# Designing a nanobody against a Bacillaceae transmembrane secretion effector

Target, a transmembrane secretion effector from Bacillaceae: MTQALDVFIEYKIHEKYVKPYEESMKKIKERVQEVGASDFEWYEAADQPNLYVEMFKVKDYAAYEKIKSLRQDESESLTKDFAAYVAGGSSKVHCWAFKRKMI

Starting nanobody (VHH), numbered sequentially along the chain: EVKLVESGGGLVQPGGSLRLSCAASGFTSGITVMGWYRQTPGKQRDLVADIFTSGVAVYGDSVKGRFTISRDNTKNTVYLQMNSLKPEDTAVYYCAALDPRRSDDFYWGQGTQVTVSS

The two are predicted to dock like this:
């Protein structure tokens, strides 16, 4: 009955912080996988400068909320640095969970 | 509010060194980034160096290898060691701090003049 969810996280990165942001992604991936993410994929937009998307699957809504909370928890050094990389600050990190539909 | 106080500017010969300091006071608990920017008349402020609470540092291309940024989190103080100074390093140097929860805009110090000249 519980359906897996496809999670999408979108944000823009300050041009000056692109390098440290990209270097942090291995740790970011490891951290979200520890708490339930699978099939992690990372994209840079082809036609919008410095726009990035993370995509992964979680088994249910509770796992999604745990990861969303983790990505907002500035008590962690990794999350604190990430918030400062984002153009417009942490309020411009856009996060959605989708239920897959059948055609 | 955050207040930034800079020191250490001055006149130095080409090839010389200077050390800048900046202390932050006020509501500093959310400050993630401290750094240095520089400005010449008629131009916008250019990144010299930023340092994160984590110790991650970012440098402008023209200063890589010559300048070193460091930070004392217990004193909320950032330092810029400037070595191998060139005439093109002449500028007003501004201390900057960012709290990304409160703003995407930096808090700025008053600026300190650095002049590299014979």
């Amino acid at each position: 009955m519980t359906q897996a969810l496809d999670v999408f996280i979108e944000y823009k990165i300050h041009e000056k912080y692109v390098k440290p942001y990209e270097e942090s992604m291995k740790k970011i991936k490891e951290r979200v996988q520890e708490v339930g993410a699978s099939d992690f994929e990372w994209y840079e937009a082809a036609d919008q400068p410095n726009l990035y998307v993370e995509m992964f699957k979680v088994k249910d809504y509770a796992a999604y909320e745990k990861i969303k909370s983790l990505r907002q928890d500035e008590s962690e050094s990794l999350t604190k640095d990430f918030a400062a990389y984002v153009a417009g600050g942490s309020s411009k990190v856009h996060c959605w969970a989708f239920k897959r539909k059948m055609i | 509010e955050v207040k930034l106080v800079e020191s250490g500017g001055g006149l130095v010969q080409p090839g010389g060194s200077l050390r800048l300091s900046c202390a932050a006071s006020g509501f500093t608990s959310g400050i993630t980034v401290m750094g240095w920017y520089r400005q010449t008349p008629g131009k916008q402020r250019d990144l010299v160096a930023d340092i994160f609470t984590s110790g991650v540092a970012v440098y402008g291309d023209s200063v890589k290898g010559r300048f070193t940024i460091s930070r004392d989190n217990t004193k909320n103080t950032v330092y810029l060691q400037m070595n191998s100074l060139k005439p093109e390093d002449t500028a007003v140097y501004y201390c900057a701090a960012l709290d990304p929860r409160r703003s995407d805009d930096f808090y700025w110090g008053q600026g300190t003049q650095v002049t590299v000249s014979s």

All structures and outcomes here come from computer prediction, and none has been measured in an experiment.

## The CDR2 face and the CDR3 loop

Trial 1. What does S29K/F52R do to the starting design?

Prediction: Binding is greatly reduced. The binder's Phe52, in CDR2, lies against target Tyr17, Asp81, Ala84 and Tyr85, while its Ser29 has no lasting contact. The variant cannot be placed reliably on the target. A charged arginine probably suits this largely aromatic and nonpolar patch poorly, although the two replacements are not tested separately.

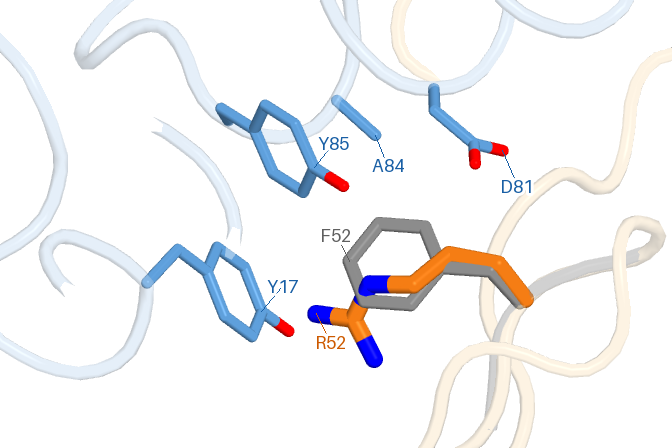
F52R laid onto the earlier pose, with the old side chain gray, the new one orange, and target Tyr17, Asp81, Ala84 and Tyr85 blue. Only one of the repeated predictions is pictured each time, with dashes for its possible hydrogen bonds; the description keeps to bonds found in a majority of the models.

Trial 2. How does the design respond to V56N/D104T?

Prediction: Modelled binding drops sharply. In CDR3, Asp104 hydrogen-bonds to target His14 and the backbone of Gly88, whereas binder Val56 only grazes target Pro20, Asp81 and Tyr85. No dependable pose emerges afterwards. Threonine lacks the carboxylate that can accept both hydrogen bonds, which may account for part of the loss.

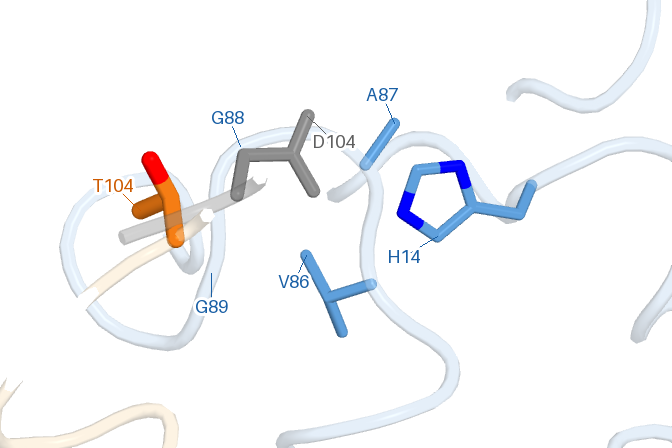
D104T beside target His14 and the stretch from Val86 to Gly89.

Trial 3. What follows from P100I/D104R?

Prediction: Binding is reduced. Binder Ile100 rests against target Glu74, where the proline had no steady partner. Binder Arg104, however, only brushes target Gly88, and both of the aspartate's hydrogen bonds are gone. The added packing apparently does not make up for them.

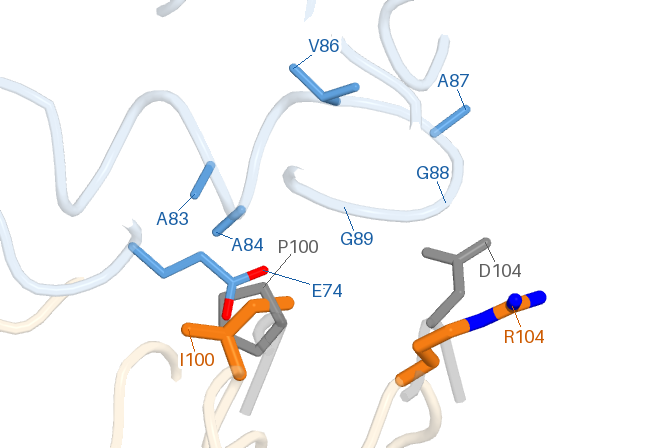
P100I/D104R with target Glu74, Ala83, Ala84 and Val86 to Gly89.

Trial 4. What is the effect of I31N/D50L?

Prediction: There is a large reduction in computed binding. The binder's Asp50 forms a salt bridge with target Lys16, and both hydrogen-bonds to and lies against target Tyr17. Binder Ile31 has no regular contact. The variant's placement is uncertain, but leucine can supply neither the charge nor the hydrogen bond, a plausible reason for the result.

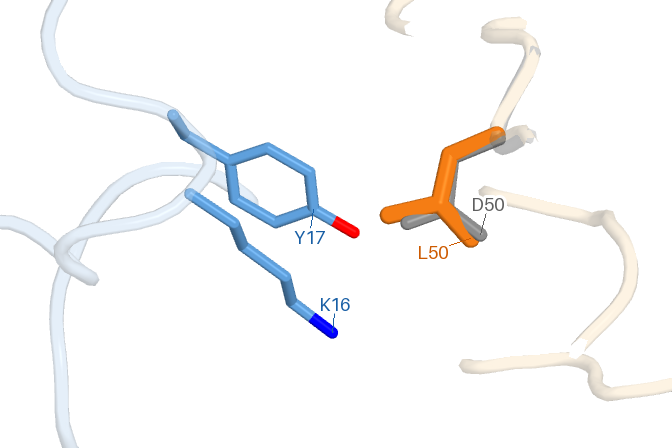
D50L laid onto the earlier pose, next to target Lys16 and Tyr17.

Trial 5. How does S54P/R101S fare?

Prediction: Binding is strongly reduced. Binder Ser54 hydrogen-bonds to target Asp81, while binder Arg101 has no consistent partner in this design. The variant finds no convincing pose. Proline removes the hydroxyl and the backbone NH and also restricts the loop, any of which could unsettle CDR2.

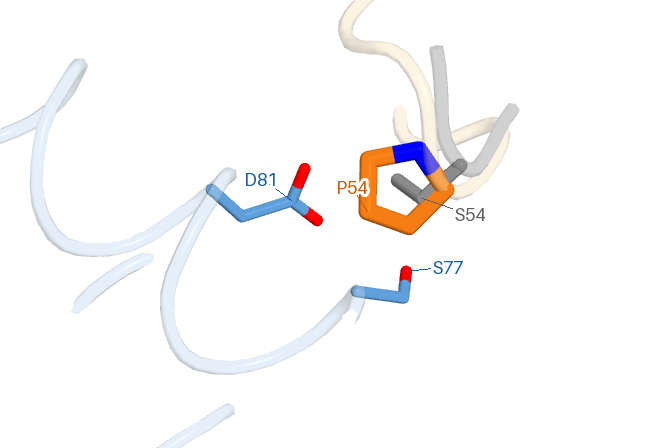
S54P superimposed on the earlier pose, near target Ser77 and Asp81.

## The target helices bearing Lys16 and Lys80

Trial 6. What happens with I31D/F52L?

Prediction: Expected binding is reduced. The binder's new Asp31 gains packing and a salt bridge with target Lys80. Its Leu52 keeps target Asp81 and Ala84 but loses Tyr17 and Tyr85, and its Asp50 also stops packing against Tyr17. In this variant, the looser fit around the tyrosines seems to outweigh the new charge pair.

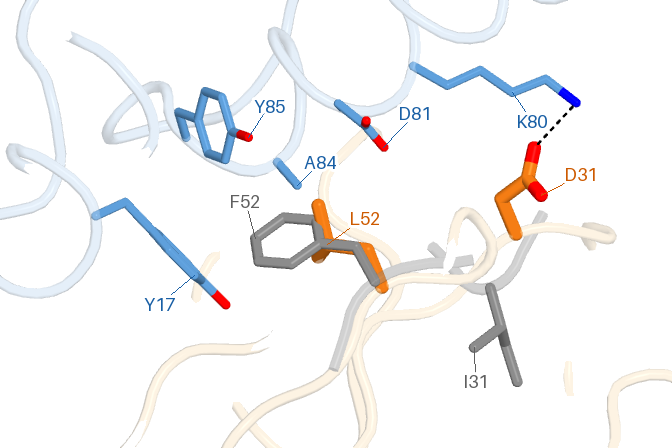
I31D/F52L among target Tyr17, Lys80, Asp81, Ala84 and Tyr85.

Trial 7. Where does D50R/V58K lead?

Prediction: Binding is greatly reduced. Binder Asp50 had paired with target Lys16, and binder Val58 had covered target Tyr17 and Pro20. There is no trustworthy pose from which to read new contacts. Two positive side chains near Lys16 would be expected to turn attraction into repulsion.

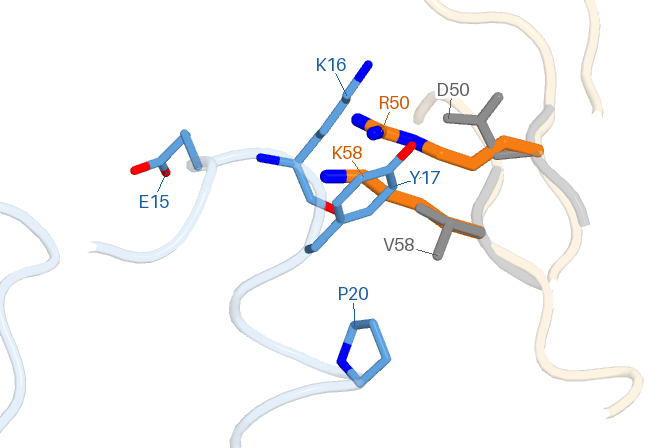
D50R/V58K laid onto the earlier pose, with target Glu15, Lys16, Tyr17 and Pro20.

Trial 8. What does T53E/L98R do?

Prediction: Binding is improved, and this variant replaces the starting design as the best design so far. Binder Thr53 and Leu98 only skimmed target Lys80 and Ala84, respectively. Now Glu53 forms a salt bridge with Lys80, and Arg98 hydrogen-bonds to the backbone of Ala84. Each longer side chain turns a marginal contact into a specific polar one, so either or both could be responsible.

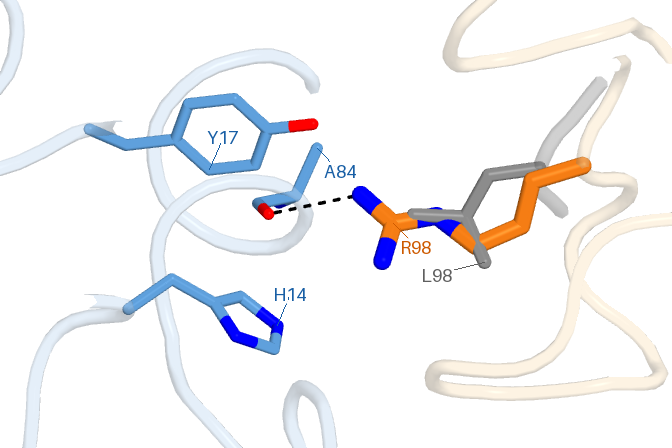
L98R with target His14, Tyr17 and Ala84.

Trial 9. With T53E/L98R carried forward, what comes of S54T/F106V?

Prediction: Computed binding falls steeply. Binder Thr54 keeps the serine's hydrogen bond to target Asp81 and adds packing against Ser77 and Asp81. Binder Val106 loses the phenylalanine's light touch on target Lys16 and Tyr17. Elsewhere in CDR3, Pro100 gains contact with target Ala84, but Asp104 loses its hydrogen bond to target His14. A shift in CDR3 may be the cost, since the local contacts hardly explain so large a drop.

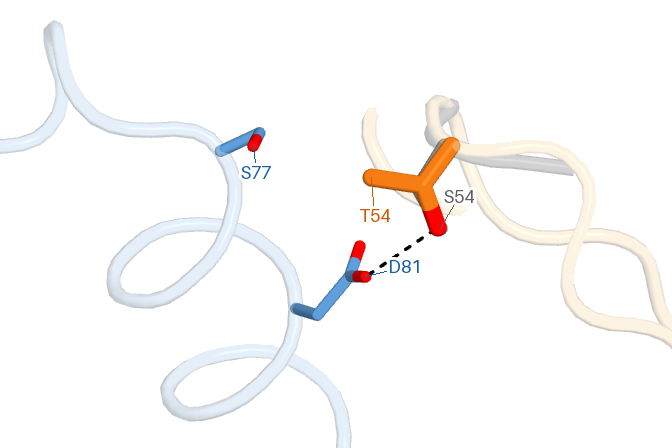
S54T beside target Ser77 and Asp81.

## CDR3, the Gly88 loop and the neighbouring helices

Trial 10. How does D99R/R101G compare with the best design so far?

Prediction: Binding is essentially unchanged, and the replacements are not kept. Neither aspartate nor arginine at binder position 99 holds a target contact. Binder Arg101 had none either, and Gly101 merely grazes target Gly89 and Ser90. These positions appear tolerant in this design because they do little at the interface.

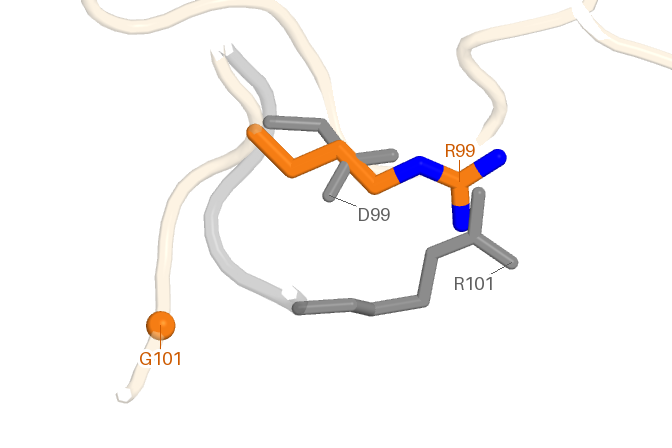
D99R/R101G with the old binder laid onto the new pose and no target residue close enough to draw.

Trial 11. What is the result of F52G/D104N?

Prediction: Modelled binding is much reduced. Glycine removes the binder ring that filled the patch between target Tyr17 and Tyr85. Asparagine keeps roughly the shape of binder Asp104 but removes its charge beside target His14 and Gly88. Both could matter, and without a reliable pose or single replacements their shares are unknown.

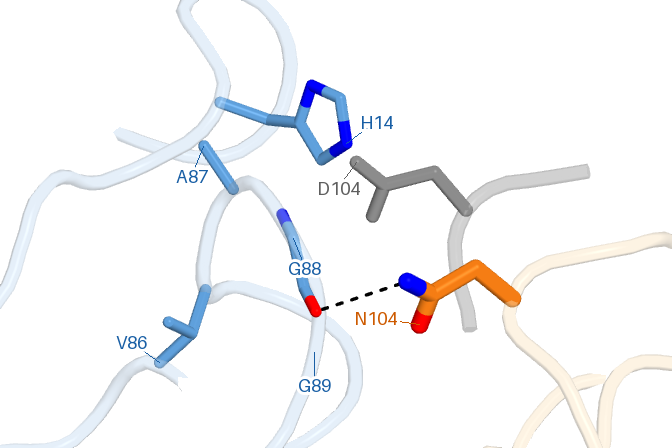
D104N near target His14 and Val86 to Gly89.

Trial 12. How does V33L/D50M turn out?

Prediction: Binding is sharply reduced. Binder Val33 sits just within reach of target Tyr17 and Ala84, and binder Asp50 bonds to target Lys16 and Tyr17. The variant has no well-defined placement. Methionine, like leucine earlier, cannot replace the salt bridge, and a bulkier residue 33 might also crowd the site.

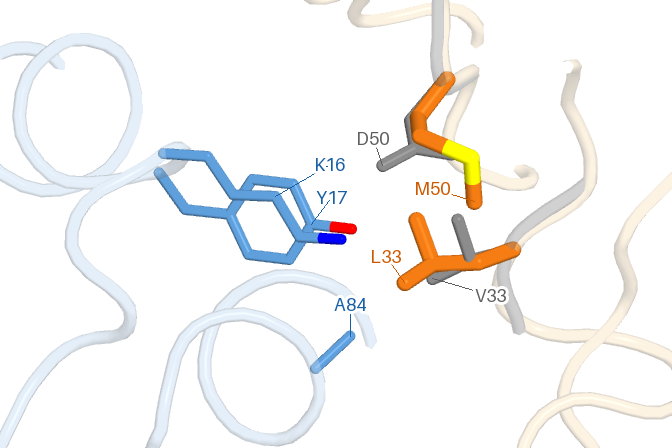
V33L/D50M overlaid on the earlier pose, with target Lys16, Tyr17 and Ala84.

Trial 13. What effect does S103L/D104L have?

Prediction: A large reduction in binding is computed. Binder Leu103 packs against target Gly88 and Gly89, which the serine barely reached. Binder Leu104, though, loses all of the aspartate's hydrogen bonds and packing with target His14 and Gly88. This part of the target seems to need a polar partner more than extra nonpolar surface.

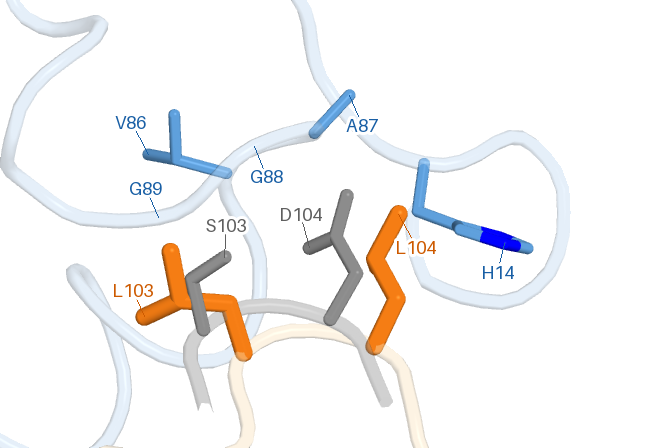
S103L/D104L alongside target His14 and Val86 to Gly89.

Trial 14. What does S54Y/F106L bring?

Prediction: Binding is heavily reduced. Before the change, binder Ser54 hydrogen-bonds to target Asp81, and binder Phe106 lightly touches target Lys16 and Tyr17. Afterwards the pose is too uncertain to interpret. Tyrosine may be too large for the serine's place, though losing the ring at 106, as in trial 9, is another candidate.

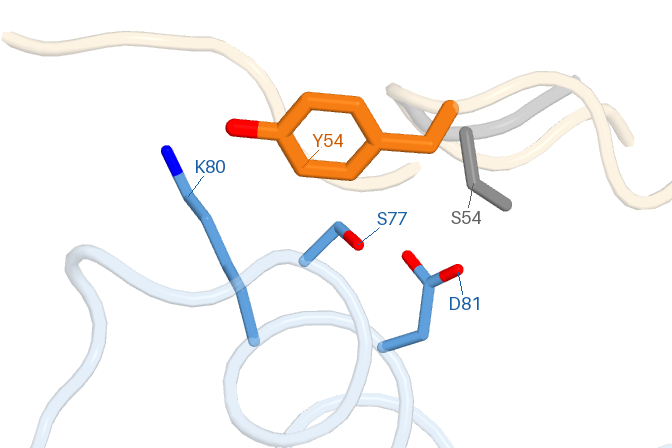
S54Y with target Ser77, Lys80 and Asp81.

Trial 15. What happens with R98N/F106Y?

Prediction: Expected binding is reduced. The hydroxyl of binder Tyr106 allows hydrogen bonds to target Lys16 and Tyr17, where phenylalanine had only glancing contact. The shorter Asn98, meanwhile, loses the arginine's hydrogen bond to the backbone of target Ala84. Together with trial 8, this suggests that Arg98 is useful, although neither trial isolates it.

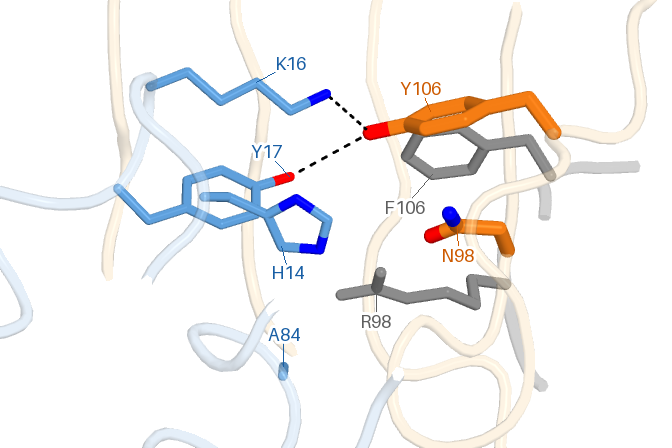
R98N/F106Y among target His14, Lys16, Tyr17 and Ala84.

## CDR1 alongside CDR2 and CDR3

Trial 16. How does the design respond to V33A/S103K?

Prediction: Binding is greatly reduced. Binder Ala33 loses the valine's faint contact with target Tyr17 and Ala84. Binder Lys103 brushes only target Gly88, where serine also reached Gly89. The larger changes lie elsewhere in the binder: Asp50 loses its salt bridge to target Lys16 and Asp104 its packing on Gly88, although Glu53 gains packing on target Lys80. Residues with little direct contact may therefore help position those that carry the interface.

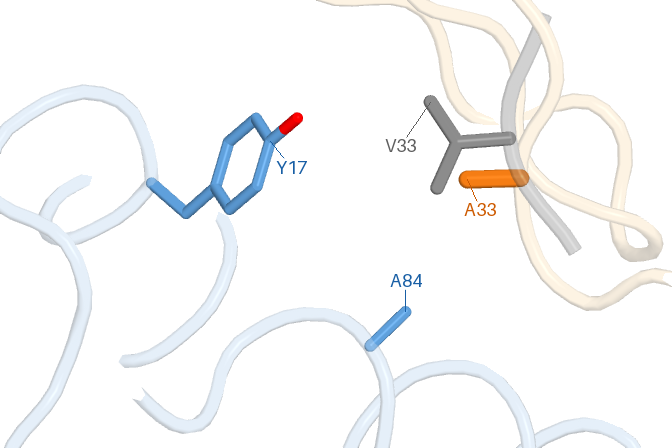
V33A near target Tyr17 and Ala84.

Trial 17. What follows from T32V/F52L?

Prediction: Computed binding is improved, making this the best design so far. Binder Val32 packs against target Lys80, whereas threonine only grazed target Ala84. Binder Leu52 loses target Tyr85 but holds Tyr17, Asp81 and Ala84.

The surrounding contacts also shift. Binder Val56 settles on target Pro20, and binder Val58 trades Pro20 for target Lys16. Binder Asp50 stops packing on Tyr17, and binder Arg98 comes close to the like-charged Lys16. F52L also appeared in trial 6, where it lost Tyr17 and predicted binding fell. Leucine thus seems acceptable with suitable neighbours, which does not show that it is better than phenylalanine.

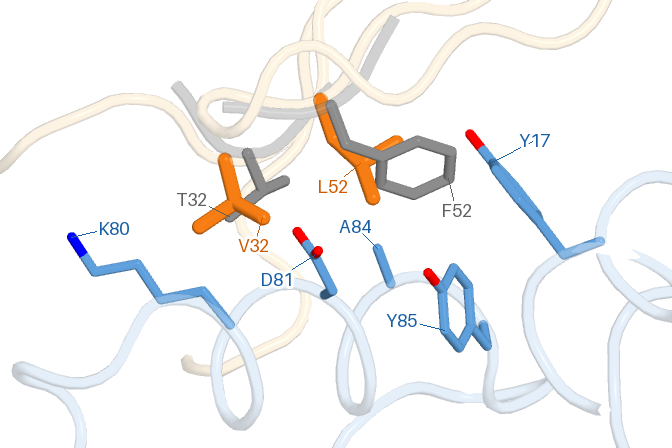
T32V/F52L with target Tyr17, Lys80, Asp81, Ala84 and Tyr85.

Trial 18. With T32V/F52L also carried forward, what does T28I/S103G do?

Prediction: Binding is improved, and both replacements are kept. Binder position 28 has no lasting target contact before or after. Binder Gly103 just reaches target Gly88 and Gly89, which Ser103 no longer touched. Nearby in CDR3, Arg101 gains a salt bridge with target Glu74, and Asp104 gains packing on target His14. Two like-charge encounters disappear: binder Arg98 with target Lys16, and binder Arg101 with target Lys80. Glycine's flexibility may let the loop settle more favorably, though a contribution from Ile28 cannot be excluded.

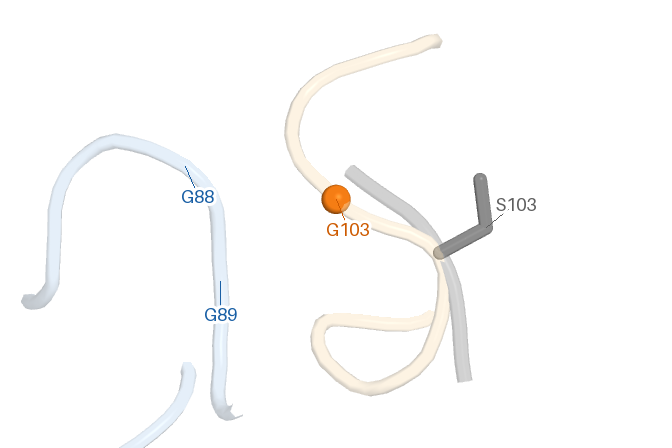
S103G beside target Gly88 and Gly89.

## The whole interface

The best design overall carries T28I/T32V/F52L/T53E/L98R/S103G. Its predicted binding is greatly improved over the start, and its interface is modelled with confidence.

Final sequence: EVKLVESGGGLVQPGGSLRLSCAASGFISGIVVMGWYRQTPGKQRDLVADILESGVAVYGDSVKGRFTISRDNTKNTVYLQMNSLKPEDTAVYYCAARDPRRGDDFYWGQGTQVTVSS

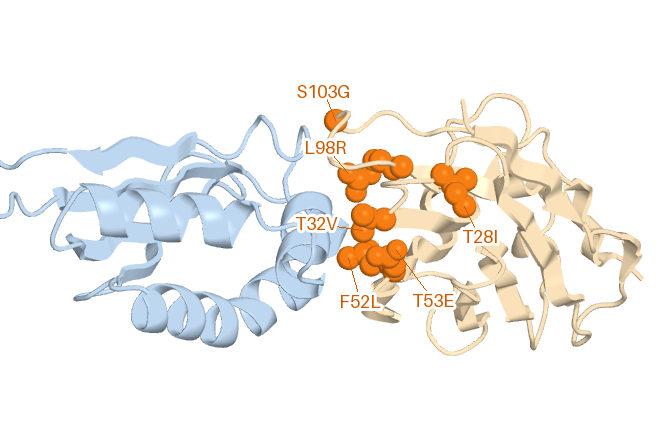
The whole final complex, with the target pale blue, the binder pale orange and the side chains that differ from the start as orange spheres.

What does this target want from a binder? Every trial changes two residues, so preferences at single positions are inferences.

The predictions favor two acidic anchors on the binder: Asp50 for target Lys16 and Tyr17, and Asp104 for target His14 and the Gly88 backbone. They also favor the small hydroxyl side chain of Ser54 facing target Asp81, and a hydrophobic residue at 52, phenylalanine or in a suitable setting leucine, against target Tyr17, Ala84 and Tyr85. Binder Val56 and Val58 cover target Pro20, while framework Tyr37 and Leu47, never varied here, meet target Lys16.

Around that core, the favored binder has Val32 and Glu53 at target Lys80, Arg98 at the backbone of target Ala84, and a flexible Gly103. In that arrangement its Arg101 pairs with target Glu74, and its Pro100 lies on target Ala83 and Ala84 while forming a backbone hydrogen bond with target Ser90.

The predictions argue against nonpolar or positive residues at binder positions 50 and 104, and even neutral polar ones at 104. They also disfavor the variants with arginine or glycine at 52, long side chains at 103, or replacements of Val33, Ser54 or Phe106. New contacts accompany better predicted binding here only when the established hydrogen bonds and salt bridges survive.